How does a small protein hold a surface where acidic side chains crowd around greasy ones? Carboxylates are costly to pull out of water unless they find partners, while hydrophobic groups favor being covered. This site on the bacterial addiction module toxin RelE posed both problems to a nanobody.

The target sequence: MRAVFIESSEFTEWVRDYLPDESYAALQRELMADPEKGTPMPGCGGLRKVRTPDPRRGKGKRGGARVIYLHVPDVNQFFLLDVFGKDEKDDLSPQEKRILATLADQLKRRARSTAPRRKGGRSKP

The starting nanobody: QLQLVESGGGLVQAGGSMRLSCAASRNIKDYKLGWHRQAPGKQRELVAKIFGGKATYADSVKGRFTISRDNTKNTVYLQMNSLKVEDTAVYYCAAKPPGAIFTYWGQGTQVTVSS

Predicted structure:
């Protein structure tokens, strides 16, 4: 199944402040090859945080960013949800984590609603 | 939960100036901050954003508008100079914590520029 990348409006607004086009394309290729590359965010409903590739490879530059994404394996969809710098702390409150978990659940349901329906059966999550 | 309250909007003649303020209910030091606007019949659009000392502006407002912040007052400002009728819109304050994904929005303040 082909990968689909869907940007949130927040990601679209900020992505160019963190990722040159080449780095963004490289990130998409890496996620296609390894959808679980990012580290799970505890309590956030399956969201993952991944470091972006450095196009200069091996330099360890400040140009590295973090991207928050959700992968829905059943339909091979990637939601690109946030981008921020490696020095920016994402100290989310428990309430904010609950909001993220609710959002992740909504995105999973929306993505799966476009999948072919199974005949007469109950799906396992 | 963060609350944002805009103020300072109103009626102004073309060529005039106006400053919008947005008061946040808690510390916004490390937040991405911005102003958006929505004119009648149009989609909401970015006007200005600021993070890490870097401000970015829509082409239509460059050189006329200035976004700034006062972290001691948890307040974001939009200074609007050389106003045009085309700047008429509801202006919304936006604040986004790192890693939160979602954006907090104010209620909006109307700016009306008369010729």
């Amino acid at each position: 199944m082909r990968a689909v990348f869907i940007e949130s409006s927040e990601f679209t607004e900020w992505v160019r402040d963190y990722l040159p086009d080449e780095s963004y394309a490289a990130l998409q290729r890496e996620l296609m090859a390894d959808p679980e590359k990012g580290t799970p965010m505890p309590g956030c409903g399956g969201l993952r945080k991944v470091r972006t590739p450095d196009p200069r490879r091996g330099k360890g530059k400040r140009g590295g960013a973090r991207v928050i994404y959700l992968h829905v394996p059943d339909v091979n969809q990637f939601f690109l949800l946030d981008v921020f710098g490696k020095d920016e702390k994402d100290d989310l409150s428990p309430q904010e984590k609950r909001i993220l978990a609710t959002l992740a659940d909504q995105l999973k349901r929306r993505a799966r609603s476009t999948a072919p329906r199974r005949k007469g059966g109950r799906s396992k999550p | 939960q963060l609350q944002l309250v805009e103020s300072g909007g109103g009626l102004v003649q073309a060529g005039g100036s106006m400053r919008l303020s947005c008061a946040a209910s808690r510390n916004i030091k490390d937040y991405k901050l911005g102003w958006h606007r929505q004119a009648p019949g149009k989609q909401r659009e970015l006007v200005a954003k600021i993070f890490g000392g870097k401000a970015t502006y829509a082409d239509s407002v460059k050189g006329r508008f200035t976004i700034s912040r006062d972290n001691t007052k948890n307040t974001v400002y939009l200074q609007m100079n050389s106003l045009k009728v085309e700047d008429t819109a509801v202006y919304y304050c936006a604040a986004k914590p790192p890693g939160a994904i979602f954006t907090y929005w104010g209620q909006g303040t109307q700016v009306t520029v008369s010729s």

All structures and effects on binding were computed, and none was tested experimentally. Numbering runs sequentially along each chain, without an antibody scheme.

In the starting model, the binder's Lys32 in CDR1 and Lys49 and Phe51 in CDR2 gathered around the target's Trp14. CDR3 reached across to the target strand bearing Leu81 and Asp82 and the helix bearing Glu96, Ile99 and Leu100. A script chose the changes, applying each step to the best design so far, the parent sequence.

## Step 1: Position 102

The first change was phenylalanine 102 to valine, removing a CDR3 ring that lay against the target's Glu96, Ile99 and Leu100. This tended to improve predicted binding, and it was carried forward. Valine only grazed the target's Glu10, while binder Lys32 gained a hydrogen bond to target Tyr18 and a salt bridge to Glu88. Less bulk may have let the nanobody settle better.

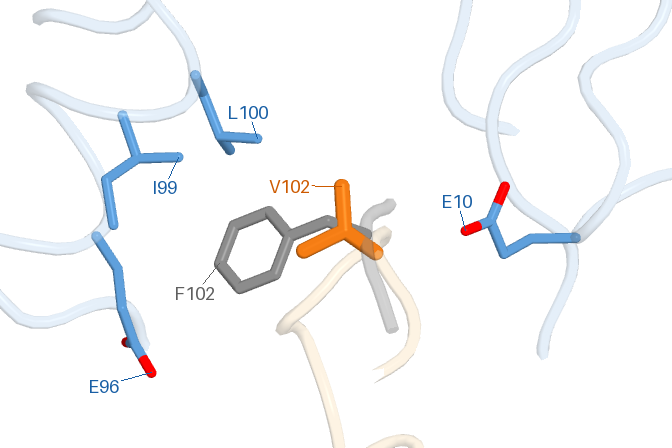
Phenylalanine 102 (gray) to valine (orange), with target Glu10, Glu96, Ile99 and Leu100 in blue. In every panel, a dashed line is a polar contact in that particular model; the text follows the consensus of the predictions, so the two can differ.

## Step 2: Positions 32, 100 and 101

Next came lysine 32 to leucine, alanine 100 to lysine and isoleucine 101 to arginine. Lysine had engaged the target's Trp14, Tyr18, Glu88 and Val83 backbone; alanine had brushed its Leu100; isoleucine had rested on its Ile68, Leu81, Asp82 and Leu100. For this variant, predicted binding deteriorated sharply, and no reliable pose emerged. Either lost polar bonds or charges placed in greasy surroundings could have been responsible.

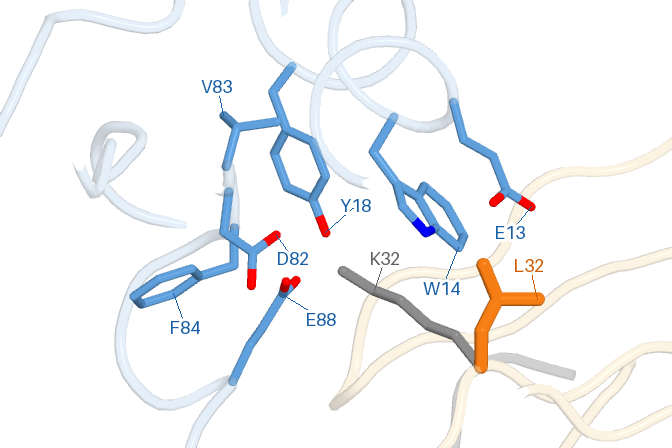
Lysine 32 to leucine, near target Trp14, Tyr18, Val83 and Glu88.

## Step 3: Positions 32, 101 and 103

Lysine 32 to leucine returned with isoleucine 101 to methionine and threonine 103 to asparagine. Besides the contacts just described, this involved threonine's backbone and side-chain hydrogen bonds to target Glu10. The combination yielded a binder expected to grip far less firmly than the parent sequence. It could not be placed with confidence, and suspicion fell on the repeated leucine, though neither step isolated it.

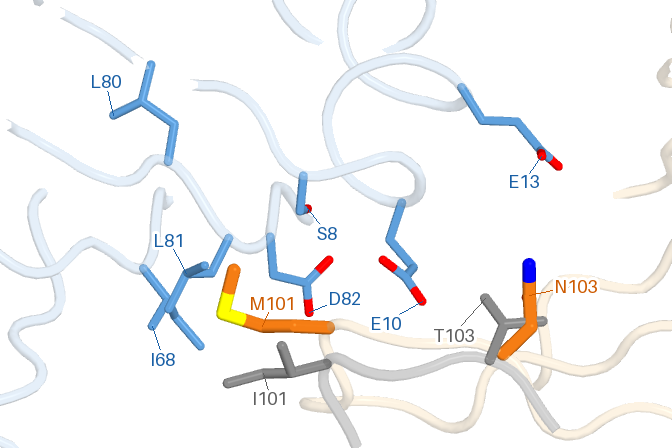
Isoleucine 101 to methionine and threonine 103 to asparagine, laid onto the parent's pose near target Glu10, Ile68 and Leu81.

## Step 4: Positions 33 and 49

Leucine 33 to isoleucine was paired with lysine 49 to asparagine. The CDR1 leucine had no steady target contact, whereas lysine touched the target's Trp14, bonded to its Glu13 backbone and formed a salt bridge with Asp17. Computed affinity fell far below the parent's. Asparagine still reached Glu13 and Trp14, but the bridge vanished, as did binder Lys32's contacts with target Tyr18 and Glu88. A neutral amide was probably a poor substitute for the charge.

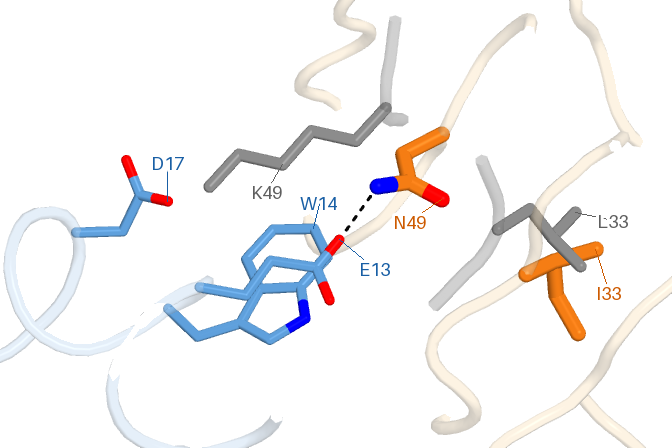
Lysine 49 to asparagine and leucine 33 to isoleucine, with target Glu13, Trp14 and Asp17.

## Step 5: Positions 98 and 100

In CDR3, proline 98 to serine and alanine 100 to methionine replaced residues that had leaned on target Lys89 and brushed Leu100, respectively. The modeled complex suggested tighter binding, and both entered the parent sequence.

Serine touched the target's Phe84 and hydrogen-bonded to Glu88, while methionine covered Glu96, Ile99 and Leu100, the patch vacated in step 1. Binder Gly99 also regained a backbone bond to target Asp82. A flexible hydrophobic chain plausibly suited the helix, and a hydroxyl the acidic loop, but their contributions were not separated.

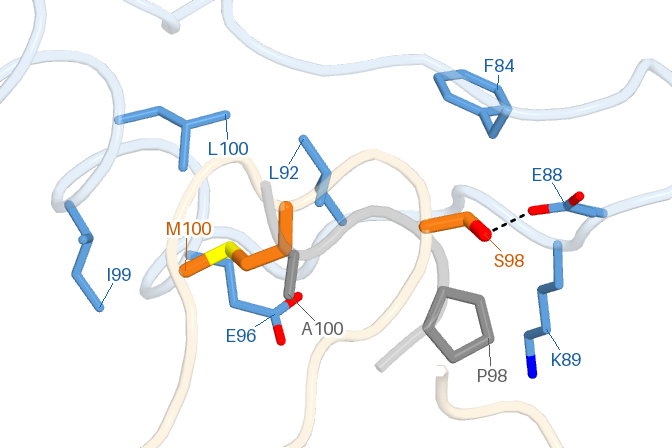
Alanine 100 to methionine and proline 98 to serine, with target Phe84, Glu88, Glu96, Ile99 and Leu100.

## Step 6: Position 32

Consider lysine 32 to phenylalanine, at the CDR1 position that met the target's Trp14, Tyr18, Val83 and Glu88. By itself, it greatly worsened predicted binding and left the pose uncertain. A ring might seem at home among aromatics, but it could not replace lysine's hydrogen bonds or salt bridge, which likely explained the loss.

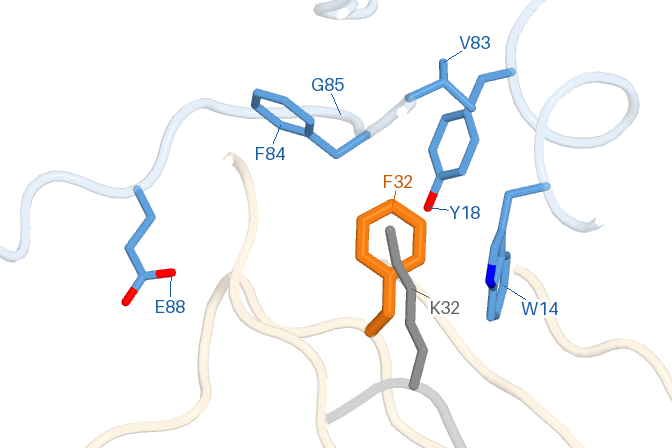
Lysine 32 to phenylalanine, among target Trp14, Tyr18, Val83 and Glu88.

## Step 7: Positions 49, 51 and 104

This step combined lysine 49 to serine, phenylalanine 51 to tryptophan and tyrosine 104 to phenylalanine. On the target, lysine had paired with Asp17, phenylalanine had contacted Trp14 and Glu88, and tyrosine had skimmed Glu96. For this variant, modeled binding deteriorated severely, with no trustworthy arrangement. Lost charge or crowding by the larger ring may have contributed.

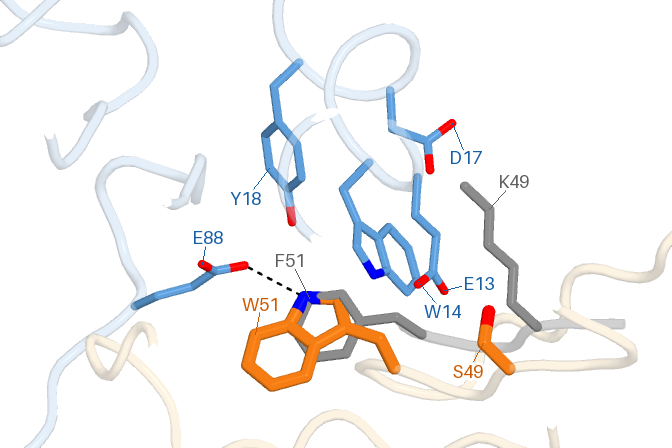
Phenylalanine 51 to tryptophan and lysine 49 to serine, near target Trp14, Asp17 and Glu88.

## Step 8: Positions 32, 98 and 99

Lysine 32 to methionine came with serine 98 to tyrosine and glycine 99 to valine. Lysine and serine had both bonded to target Glu88, and glycine's backbone to Asp82. The resulting binder was predicted to hold much less firmly, and its placement was unresolved. Methionine lacked lysine's amino group, and the added bulk may have distorted CDR3.

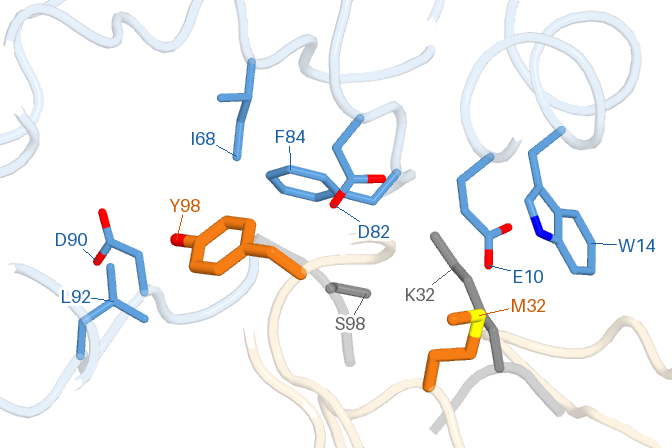
Serine 98 to tyrosine and lysine 32 to methionine, with target Trp14, Asp82 and Phe84.

## Step 9: Positions 51 and 101

Phenylalanine 51 to isoleucine and isoleucine 101 to alanine trimmed two side chains, one against the target's Trp14 and Glu88, the other against its Ile68, Leu81, Asp82, Leu100 and Leu103. Predicted affinity decreased relative to the parent sequence. The new isoleucine kept the ring's partners, while alanine reached only Leu81. Binder Lys32 lost its bonds to target Tyr18 and Glu88, and framework His36 its bond to target Glu13, so the cost may have spread beyond packing.

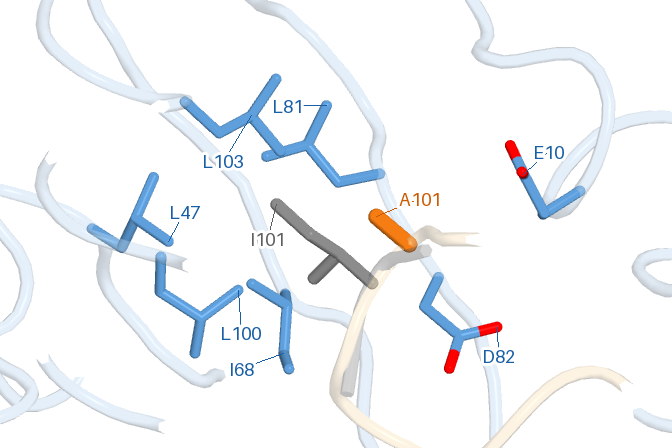
Isoleucine 101 to alanine, facing target Ile68, Leu81, Leu100 and Leu103.

## Step 10: Position 51

Phenylalanine 51 to isoleucine was then tried alone, again beside target Trp14 and Glu88. The modeled complex suggested much looser binding. Those contacts survived, but binder Lys32 and His36 lost the same bonds, with Lys32 turning to target Asp82. The flat ring probably helped align the polar contacts, and alanine apparently had not driven the previous loss.

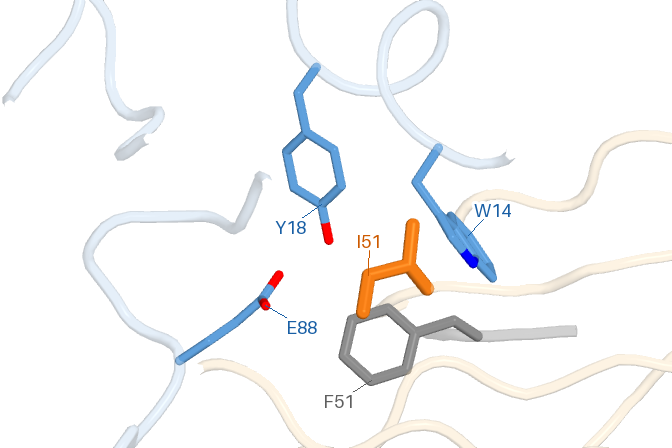
Phenylalanine 51 to isoleucine, beside target Trp14, Tyr18 and Glu88.

## Step 11: Position 96

Now take lysine 96 to leucine, where the CDR3 lysine had touched target Glu10 and formed a salt bridge with Asp82. This left predicted binding about the same and was not retained. Leucine still touched Glu10, and binder Lys32 picked up Asp82, losing its hydrogen bond to target Tyr18 but keeping Glu88. One lysine may have covered for the other.

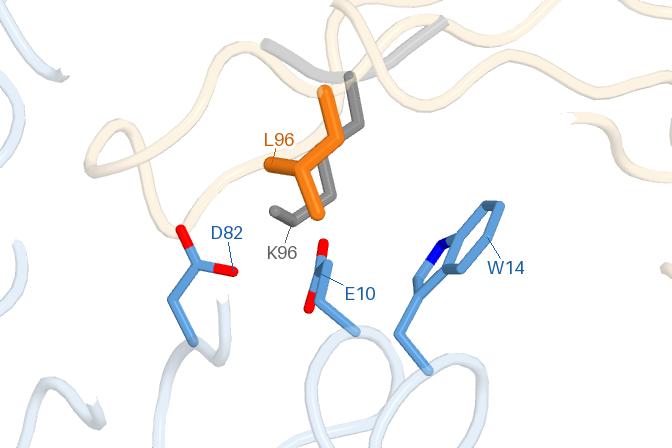
Lysine 96 to leucine, with target Glu10, Trp14 and Asp82.

## Step 12: Position 32

Lysine 32 to tyrosine again replaced the side chain that lay along target Trp14 and bonded to Tyr18, Val83 and Glu88. For this variant, binding was expected to deteriorate greatly, and no dependable pose was found. Tyrosine could donate a hydrogen bond, so the position seemed to need positive charge, a slender shape, or both.

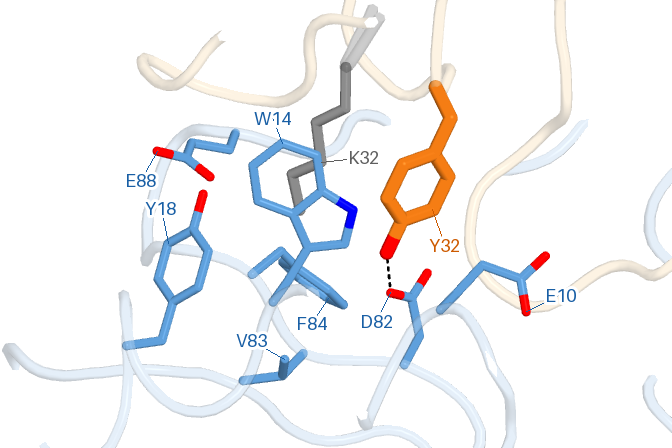
Lysine 32 to tyrosine, near target Trp14, Tyr18, Val83 and Glu88.

## Step 13: Positions 32 and 100

Lysine 32 to isoleucine and methionine 100 to lysine altered the binder's charged partner for target Glu88 and its cover for Glu96, Ile99 and Leu100. Together they yielded a far weaker computed grip, without a convincing complex. Net charge was unchanged, suggesting that where the charge sat mattered.

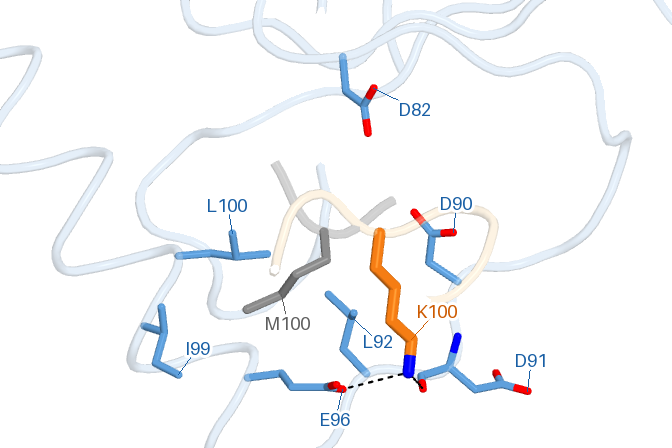
Methionine 100 to lysine, by target Leu92, Glu96, Ile99 and Leu100.

## Step 14: Positions 49, 98 and 99

The changes were lysine 49 to glutamate, serine 98 to threonine and glycine 99 to leucine. The old residues had bonded to target Asp17, Glu88 and Asp82, respectively. Predicted affinity dropped steeply, and the geometry was too uncertain to interpret. Repulsion between the new glutamate and Asp17 was plausible, as was crowding in CDR3.

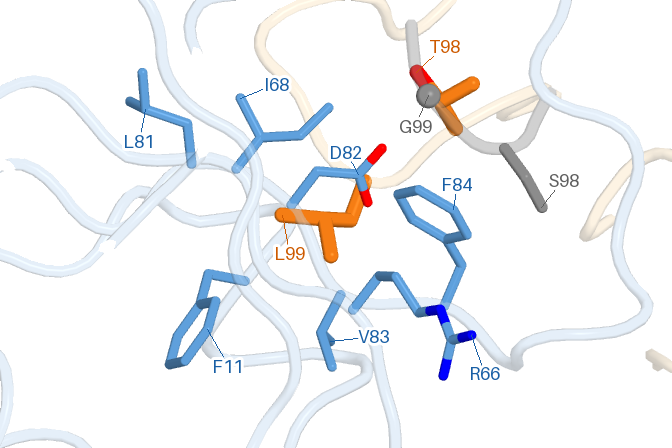
Glycine 99 to leucine and serine 98 to threonine, laid onto the parent's pose near target Leu81, Asp82 and Phe84.

## Step 15: Positions 97, 98 and 104

Proline 97 to methionine joined serine 98 to alanine and tyrosine 104 to phenylalanine. Proline and tyrosine had lightly touched target Asp82 and Glu96, and serine had engaged Phe84 and Glu88. The model suggested far looser binding, in a shifted pose. Methionine reached target Lys89 and Glu96, alanine kept only Phe84, and phenylalanine had no steady partner. Binder Lys32 lost target Tyr18 and Glu88. Removing proline's rigidity or serine's hydroxyl may have unsettled the loop.

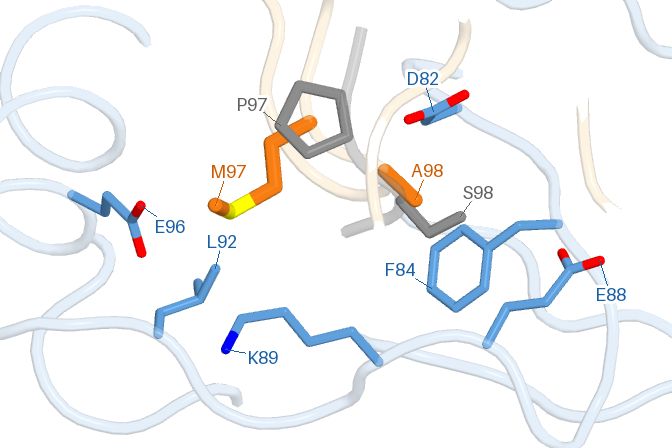
Serine 98 to alanine and proline 97 to methionine, with target Phe84, Glu88, Lys89 and Glu96.

## Step 16: Positions 49, 51 and 98

Consider lysine 49 to aspartate, phenylalanine 51 to isoleucine and serine 98 to threonine, at positions contacting the target's Glu13, Trp14, Asp17, Phe84 and Glu88. These greatly worsened predicted binding, leaving no credible pose. An acid facing Asp17 probably compounded the loss of the ring, already costly alone.

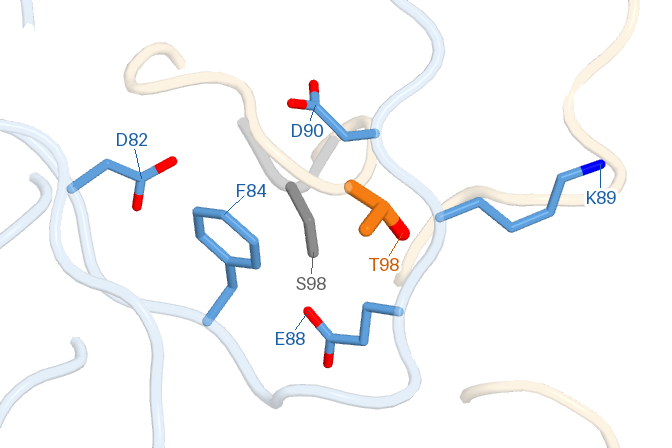
Serine 98 to threonine, near target Phe84, Glu88 and Lys89.

## Step 17: Positions 33, 101 and 103

Leucine 33 to valine, isoleucine 101 to alanine and threonine 103 to serine each removed bulk. Leucine had no steady target partner, isoleucine lay in the cluster around target Leu81, and threonine bonded to Glu10. For this variant, predicted binding improved, and all three changes were kept.

Alanine touched only Leu81, serine preserved both bonds to Glu10, and binder Tyr104 now rested against target Glu96 and hydrogen-bonded to it. Smaller residues may have let CDR3 seat better, though no single change could be credited.

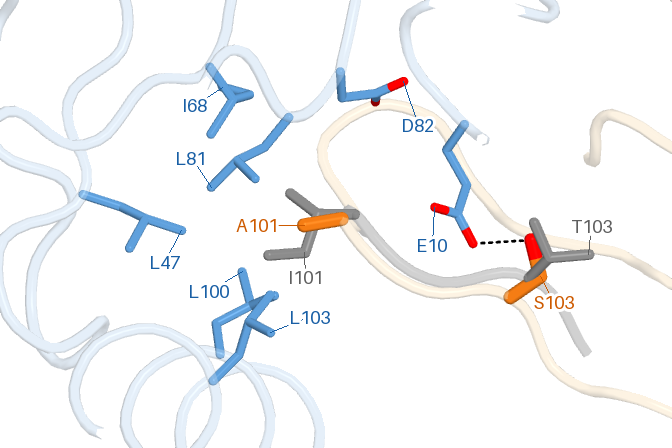
Isoleucine 101 to alanine and threonine 103 to serine, with target Glu10, Ile68 and Leu81.

## Step 18: Position 102

Valine 102 to proline replaced a residue in only glancing contact with target Glu10, Ile99 and Leu103. It yielded a binder predicted to grip much less firmly. Proline met Ile99, but the pose shifted: binder Gly99 traded target Asp82 for Glu88, binder Ser98 left target Phe84, and binder Met100 left target Glu96. Proline's constrained backbone probably redirected the loop.

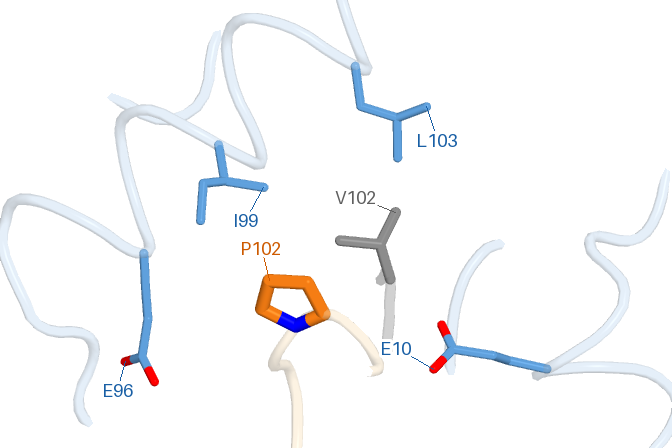
Valine 102 to proline, near target Glu10, Glu96, Ile99 and Leu103.

## The resulting design

The best design came from step 17 and was predicted to bind far better than the start. Its new residues were Val33, Ser98, Met100, Ala101, Val102 and Ser103.

Its sequence: QLQLVESGGGLVQAGGSMRLSCAASRNIKDYKVGWHRQAPGKQRELVAKIFGGKATYADSVKGRFTISRDNTKNTVYLQMNSLKVEDTAVYYCAAKPSGMAVSYWGQGTQVTVSS

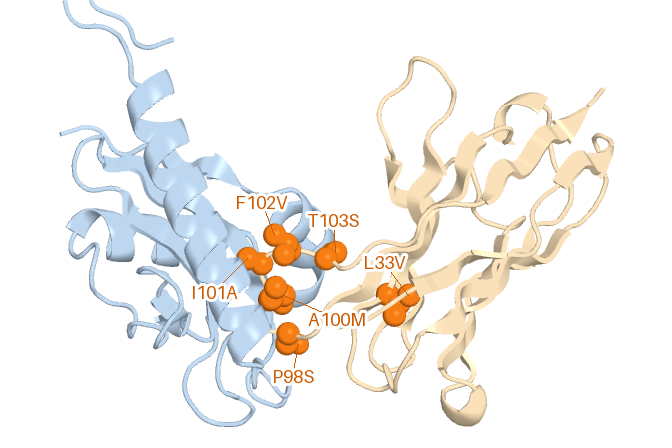
The final complex, with the target pale blue, the binder pale orange and side chains differing from the start as orange spheres.

The predictions favored well-placed lysines around the target's Trp14. Binder Lys32 offered a hydrocarbon stem to the aromatics and an amino group to target Tyr18, Val83 and Glu88, while binder Lys49 and the unvaried Lys54 paired with target Asp17. Every variant replacing Lys32 or Lys49 fared far worse, although Lys49 was never changed alone. Binder position 51 preferred phenylalanine to isoleucine, whereas position 96 tolerated losing its charge.

In CDR3, the models favored a small hydrogen-bonding residue at 98, glycine at 99, a flexible hydrophobic chain at 100, compact residues at 101 and 102, and hydroxyls at 103 and 104 for the target's Glu10 and Glu96. Most of those preferences came from combined changes. The predictions argued against neutral residues at 32, neutral or acidic ones at 49, proline at 102 and, less certainly, bulk at 98 and 99 or positive charge at 100 and 101.